# Tuning a minibinder against a DUF2147 protein

The starting design is a 90-residue minibinder that lays its N-terminal segment along a strand of the target, a DUF2147 domain-containing protein from Beijerinckiaceae, and sets two helices against the neighbouring surface.

Target: MKRFLISTLAVLALGGIAHADPIGEWRVADGSATVQIKKCGSGICGFVASTKDAPGKDVKNPDPAKRNRSVLGIEVLISLKPNGDNIWSGYVYNAEEGQIYTATVSLAGQGVLRIDGCVPNGGICGHETWTRIK

Starting design: MKFEYEKMNEESIELYLLSQFETAYKMMLKLKKETKGLTKEERKAIFEEEAEWFRKVFEDNVAKFDLEKGVKKKAKKIIKKYIKKLKKVA

Binder E4 and E6 pair backbone to backbone with target H127 and C125, while binder F3 and Y5 lean on target Y101. The helices cover target P62 and form salt bridges with target K60, D63 and R67. Every structure and outcome here is predicted; nothing was measured.

Each variant modifies the working design, the best so far, and its swaps carry forward only if it ranks better.

## 1. Y5R

Binder Y5 hydrogen-bonds to target E97 and Y101 and rests against Y101, I124 and G126. How does arginine compare?

Prediction: The ranking hardly moves. R5 forms a salt bridge with target E97 and keeps the bond to Y101, perhaps offsetting the lost ring packing.

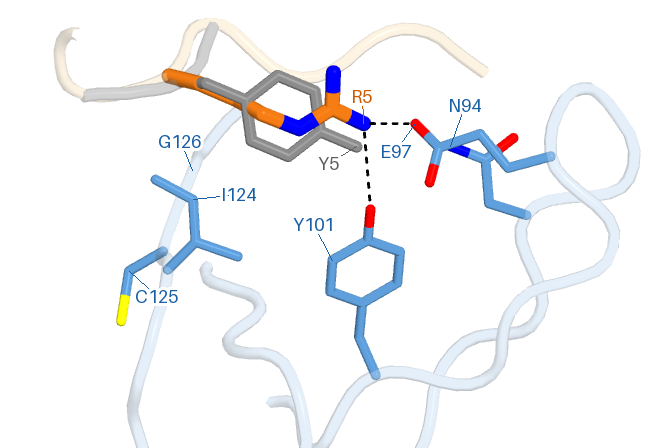
Y5R, with the old side chain gray, the new one orange and target residues, including E97 and Y101, blue. The close-ups each come from a single predicted structure, whose polar contacts are dashed; the text follows the consensus of the predictions, so the two can differ.

## 2. D60E

Binder D60, in helix 2, forms a salt bridge with target K60. Does a longer acid matter?

Prediction: Predicted affinity is essentially unchanged. The bridge persists, probably because the flexible lysine accommodates either length.

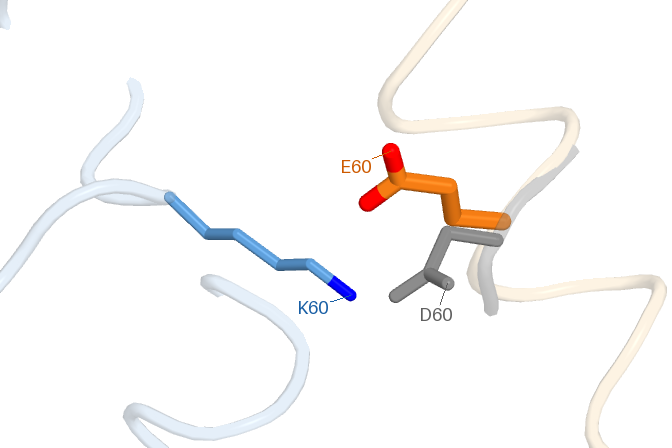
D60E beside target K60.

## 3. F3Y/Y16F/M27F/D60K

Binder F3 nestles among target residues including V92, Y101 and I115. Binder Y16 hydrogen-bonds to target E97, M27 covers target P62 and D63, and D60 pairs with target K60. What happens when all four change?

Prediction: The variant ranks far worse, and its placement is uncertain. Setting lysine against lysine, crowding position 3 or removing the Y16 hydroxyl could each contribute.

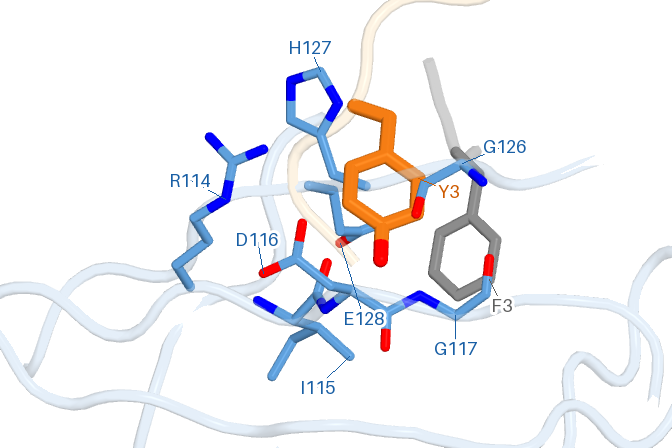
F3Y overlaid on the earlier design's pose, near target I115, G126 and E128.

## 4. E6Q

Binder E6 holds target C125 through a backbone hydrogen bond. What does removing its charge do?

Prediction: The two designs rank about level. Q6 makes no lasting target contact, which suggests that this bond is dispensable here.

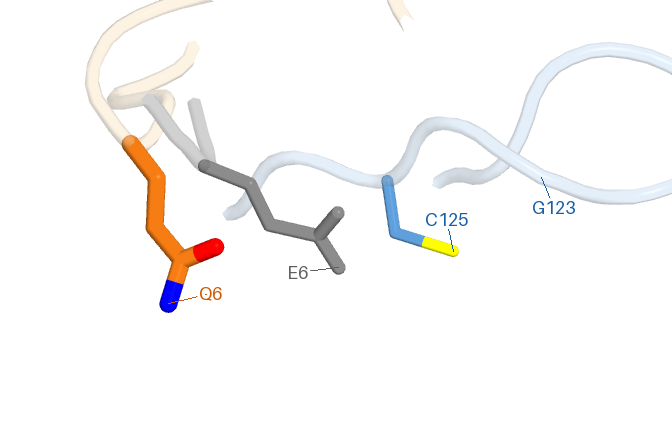
E6Q near target G123 and C125.

## 5. Y5W

Binder Y5 lies against target Y101, I124 and G126, bonding to E97 and Y101. How does a larger aromatic fare?

Prediction: Predicted affinity increases, and Y5W enters the working design. W5 loses the hydrogen bond to target Y101 but keeps the one to E97 and extends its packing to C125. The indole likely covers more of this patch while still supplying a donor.

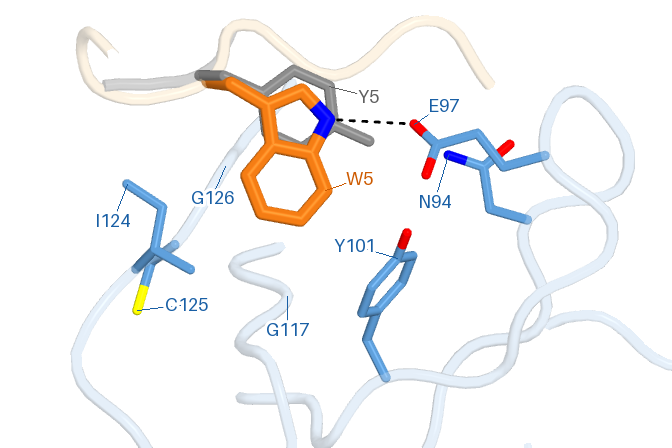
Y5W among target E97, Y101, I124 and C125.

## 6. L15A/Y16F/Q20A/M27A

Along binder helix 1, L15 touches target G123, Y16 bonds to target E97, Q20 grazes the area around target Q99, and M27 covers target P62 to P64. What does trimming them do?

Prediction: This is a far poorer predicted binder, with no reliable bound arrangement. Y16F also appears in variant 3, casting suspicion on the lost hydroxyl, though neither variant isolates it.

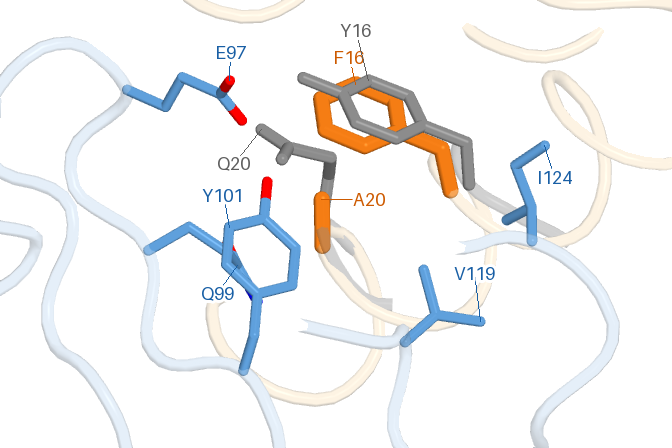
Y16F/Q20A overlaid on the earlier design's pose, near target E97, Q99 and Y101.

## 7. M27Q

Binder M27 lies across the target loop at P62, D63 and P64. How does a polar side chain compare?

Prediction: The variant ranks much the same. Q27 touches the same residues, so reach may matter more than hydrophobicity.

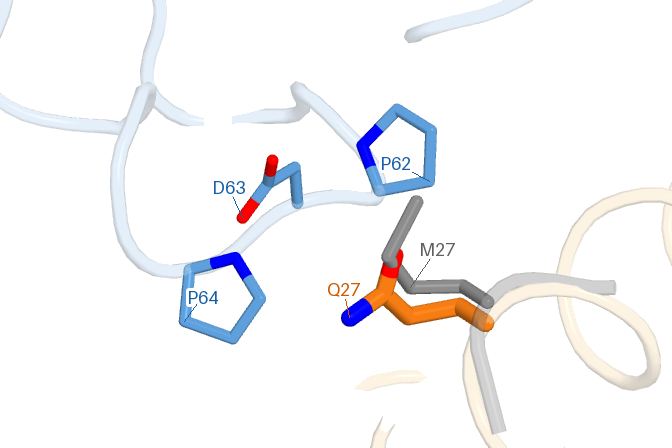
M27Q against target P62, D63 and P64.

## 8. W5Y/Q20L/E48D/A51G

Binder W5 covers target Y101 and I124 to G126, and Q20 brushes target Q99. Binder E48 and A51 have no stable target partners. Where does this combination land?

Prediction: It is predicted to bind worse. Y5 regains its bond to target Y101 but misses I124, while L20 meets target Q99. Losing the indole is a plausible cause, given variant 5, and glycine may also loosen helix 2.

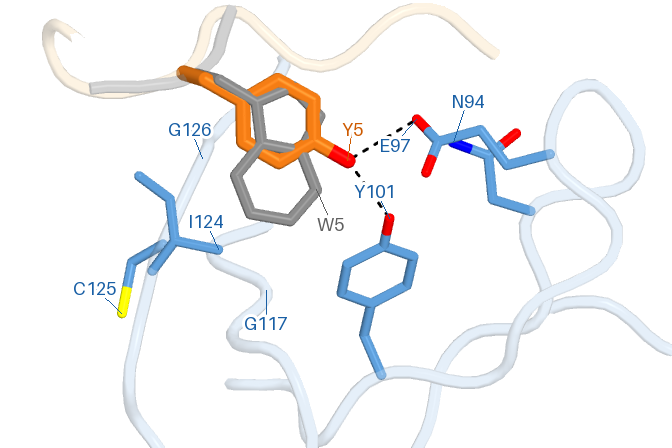
W5Y among target E97, Y101 and I124.

## 9. S19H/M27Q/W53F/F65L

Binder S19 contacts target Q99 and V119, M27 covers target P62 to P64, and W53 meets target K60, P62 and R67. Binder F65 has no regular target contact. What is the net effect?

Prediction: The variant ranks better and becomes the working design, with all four swaps. H19 hydrogen-bonds to target Q99 and the I100 backbone and fits against Y101, V119 and P120. Binder Q27 and F53 stay on the target, and L65 stays off it. The added reach of H19 is the likeliest explanation, but its share is not isolated.

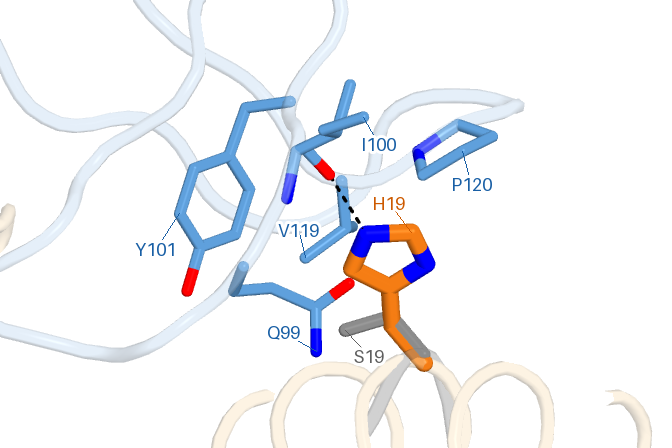
S19H among target Q99, I100, Y101, V119 and P120.

## 10. F3E/E4R/Q20N/K64R

Binder F3 sits against target V92 and Y101, E4 pairs with target H127, Q20 touches target Q99, and K64 lies near the similarly charged target K60. How do these polar replacements fare?

Prediction: Predicted affinity decreases sharply, and no dependable binding mode emerges. Putting a charge into the largely nonpolar site of binder F3 is a likely cost, although the other swaps may contribute.

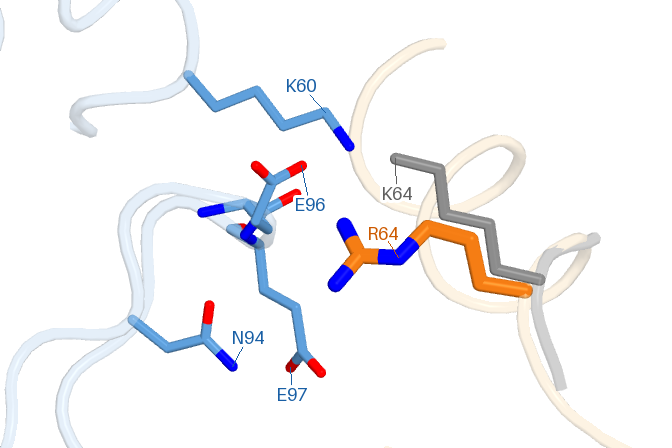
K64R overlaid on the earlier design's pose, near target K60, E96 and E97.

## 11. E4K/L15I/F21Y/Q27E

Binder E4 bonds to target H127, L15 touches target G123, and Q27 meets target P62 and P64. Binder F21 lacks a consistent target partner. Do these swaps shift the balance?

Prediction: The ranking stays roughly level. K4 retains the backbone pairing, and I15 reaches target V119, G122 and I124. That packing may offset the repulsion between binder E27 and target D63.

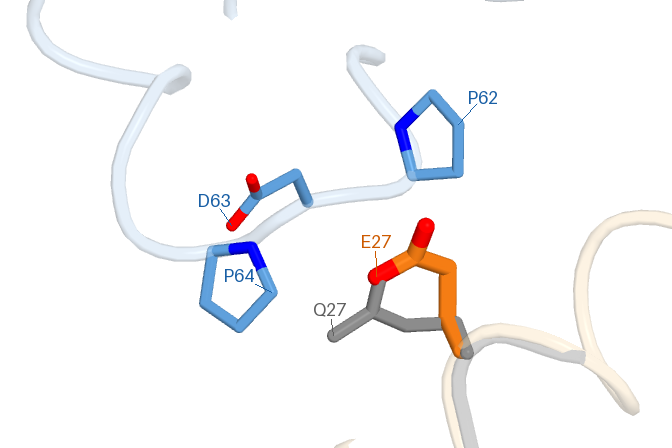
Q27E beside target P62, D63 and P64.

## 12. K2R/E6D/Q20H/F53V

Binder K2 touches target E96, E6 holds target I124 and C125, Q20 meets target Q99, and F53 lies on target V59, K60 and R67. What follows from replacing them?

Prediction: Modelled binding is about the same. R2 makes a backbone hydrogen bond with target E128, and H20 bonds to target Y101. D6 keeps only its backbone pairing, and V53 just skims target R67. Gains and losses may cancel.

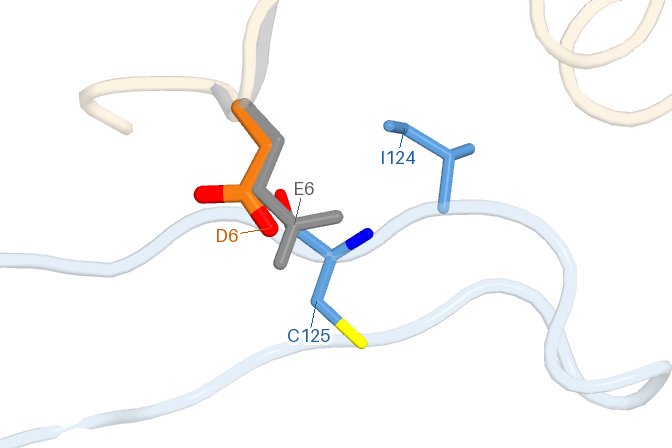
E6D beside target I124 and C125.

## 13. H19W

Binder H19 bonds to target Q99 and I100 and rests on Y101, V119 and P120. What does a bigger ring do here?

Prediction: It is neither superior nor inferior by the score. W19 reproduces the histidine's contacts, suggesting that either ring, each with an NH donor, satisfies this site.

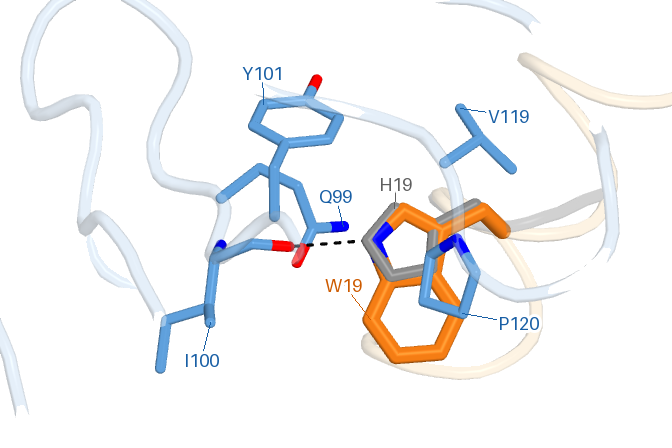
H19W among target Q99, I100, Y101 and P120.

## 14. E4R

Binder E4 packs against and hydrogen-bonds to target H127. Does reversing its charge matter?

Prediction: Predicted affinity holds steady. R4 keeps the packing and backbone pairing, which need no particular charge. This swap alone is therefore unlikely to explain variant 10.

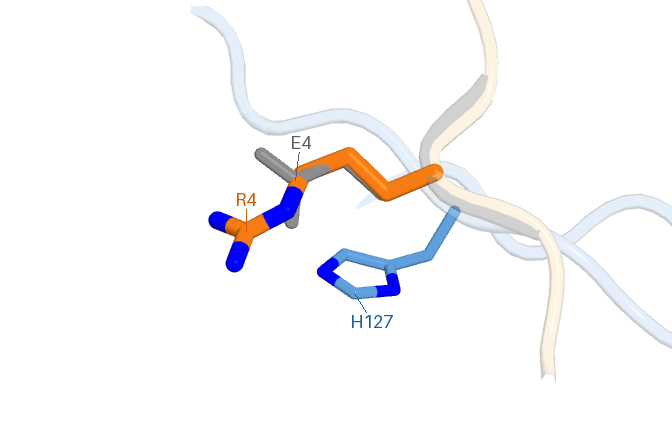
E4R beside target H127.

## 15. M1I/E4D/L15Q/F54H

Binder M1 spreads over target V76, V92, E128 and W130. Binder E4, L15 and F54 meet target H127, G123 and P62, respectively. How does this set compare?

Prediction: It is a comparable predicted binder. I1 packs only against target W130 but keeps a backbone bond to N94, and Q15 makes only glancing contact. D4 and H54 retain their partners. The lost packing may be peripheral, or balanced by new contacts from binder F3 and Y16.

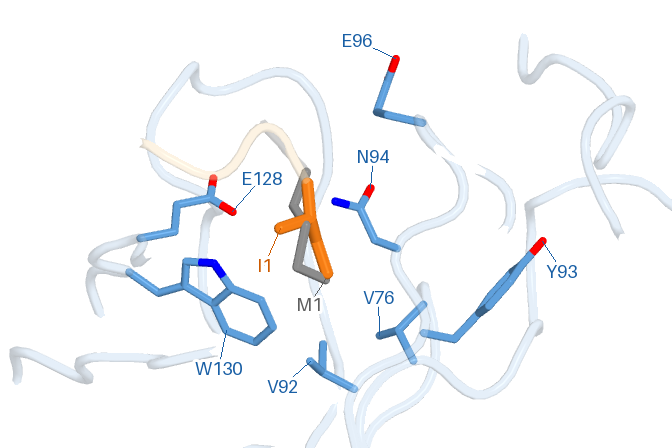
M1I near target V92, N94 and W130.

## 16. F53W

Binder F53 rests on target V59, K60 and R67. What does restoring tryptophan do?

Prediction: The rank barely changes, so F53 stays. W53 still meets target K60 and R67, and the tie suggests that W53F did not drive the gain in variant 9.

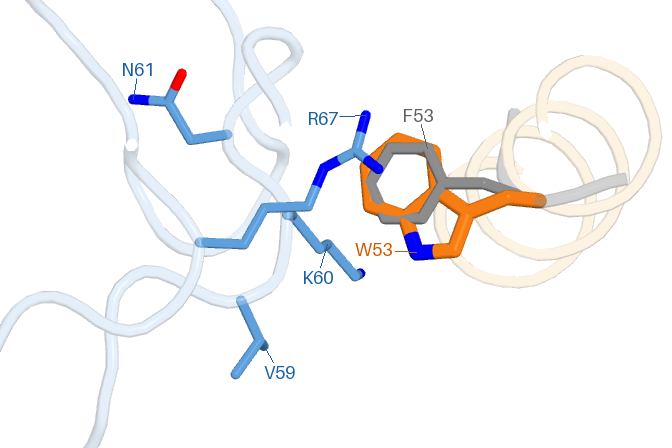
F53W near target V59, K60 and R67.

## The resulting design and its lessons

The best design is variant 9, which carries Y5W/S19H/M27Q/W53F/F65L. It ranks far better than the start, and its interface is predicted with confidence.

Final design: MKFEWEKMNEESIELYLLHQFETAYKQMLKLKKETKGLTKEERKAIFEEEAEFFRKVFEDNVAKLDLEKGVKKKAKKIIKKYIKKLKKVA

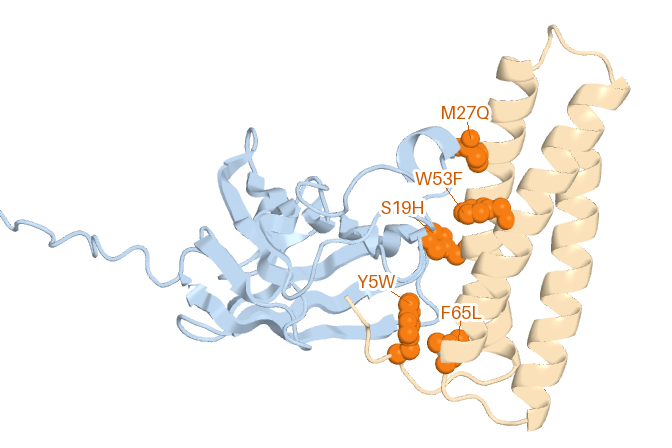
The final complex, with the target pale blue, the binder pale orange and side chains that differ from the start as orange spheres.

The predictions favor an extended binder segment that pairs with the target backbone at H127 and C125, presenting phenylalanine at position 3 and tryptophan at 5 to the surface around target Y101. On helix 1, they favor histidine or tryptophan at 19, able both to pack and to hydrogen-bond near target Q99, and probably tyrosine at 16 for target E97. Binder K30, E50 and an acid at 60 complement target D63, R67 and K60.

Binder positions 4, 27 and 53 are more forgiving: position 4 accepts either charge, 27 methionine or glutamine, and 53 phenylalanine or tryptophan. The predictions caution against a more polar side chain at 3, losing the hydroxyl at 16, lysine at 60 and wholesale trimming of helix 1, although each warning rests on swaps made in combination.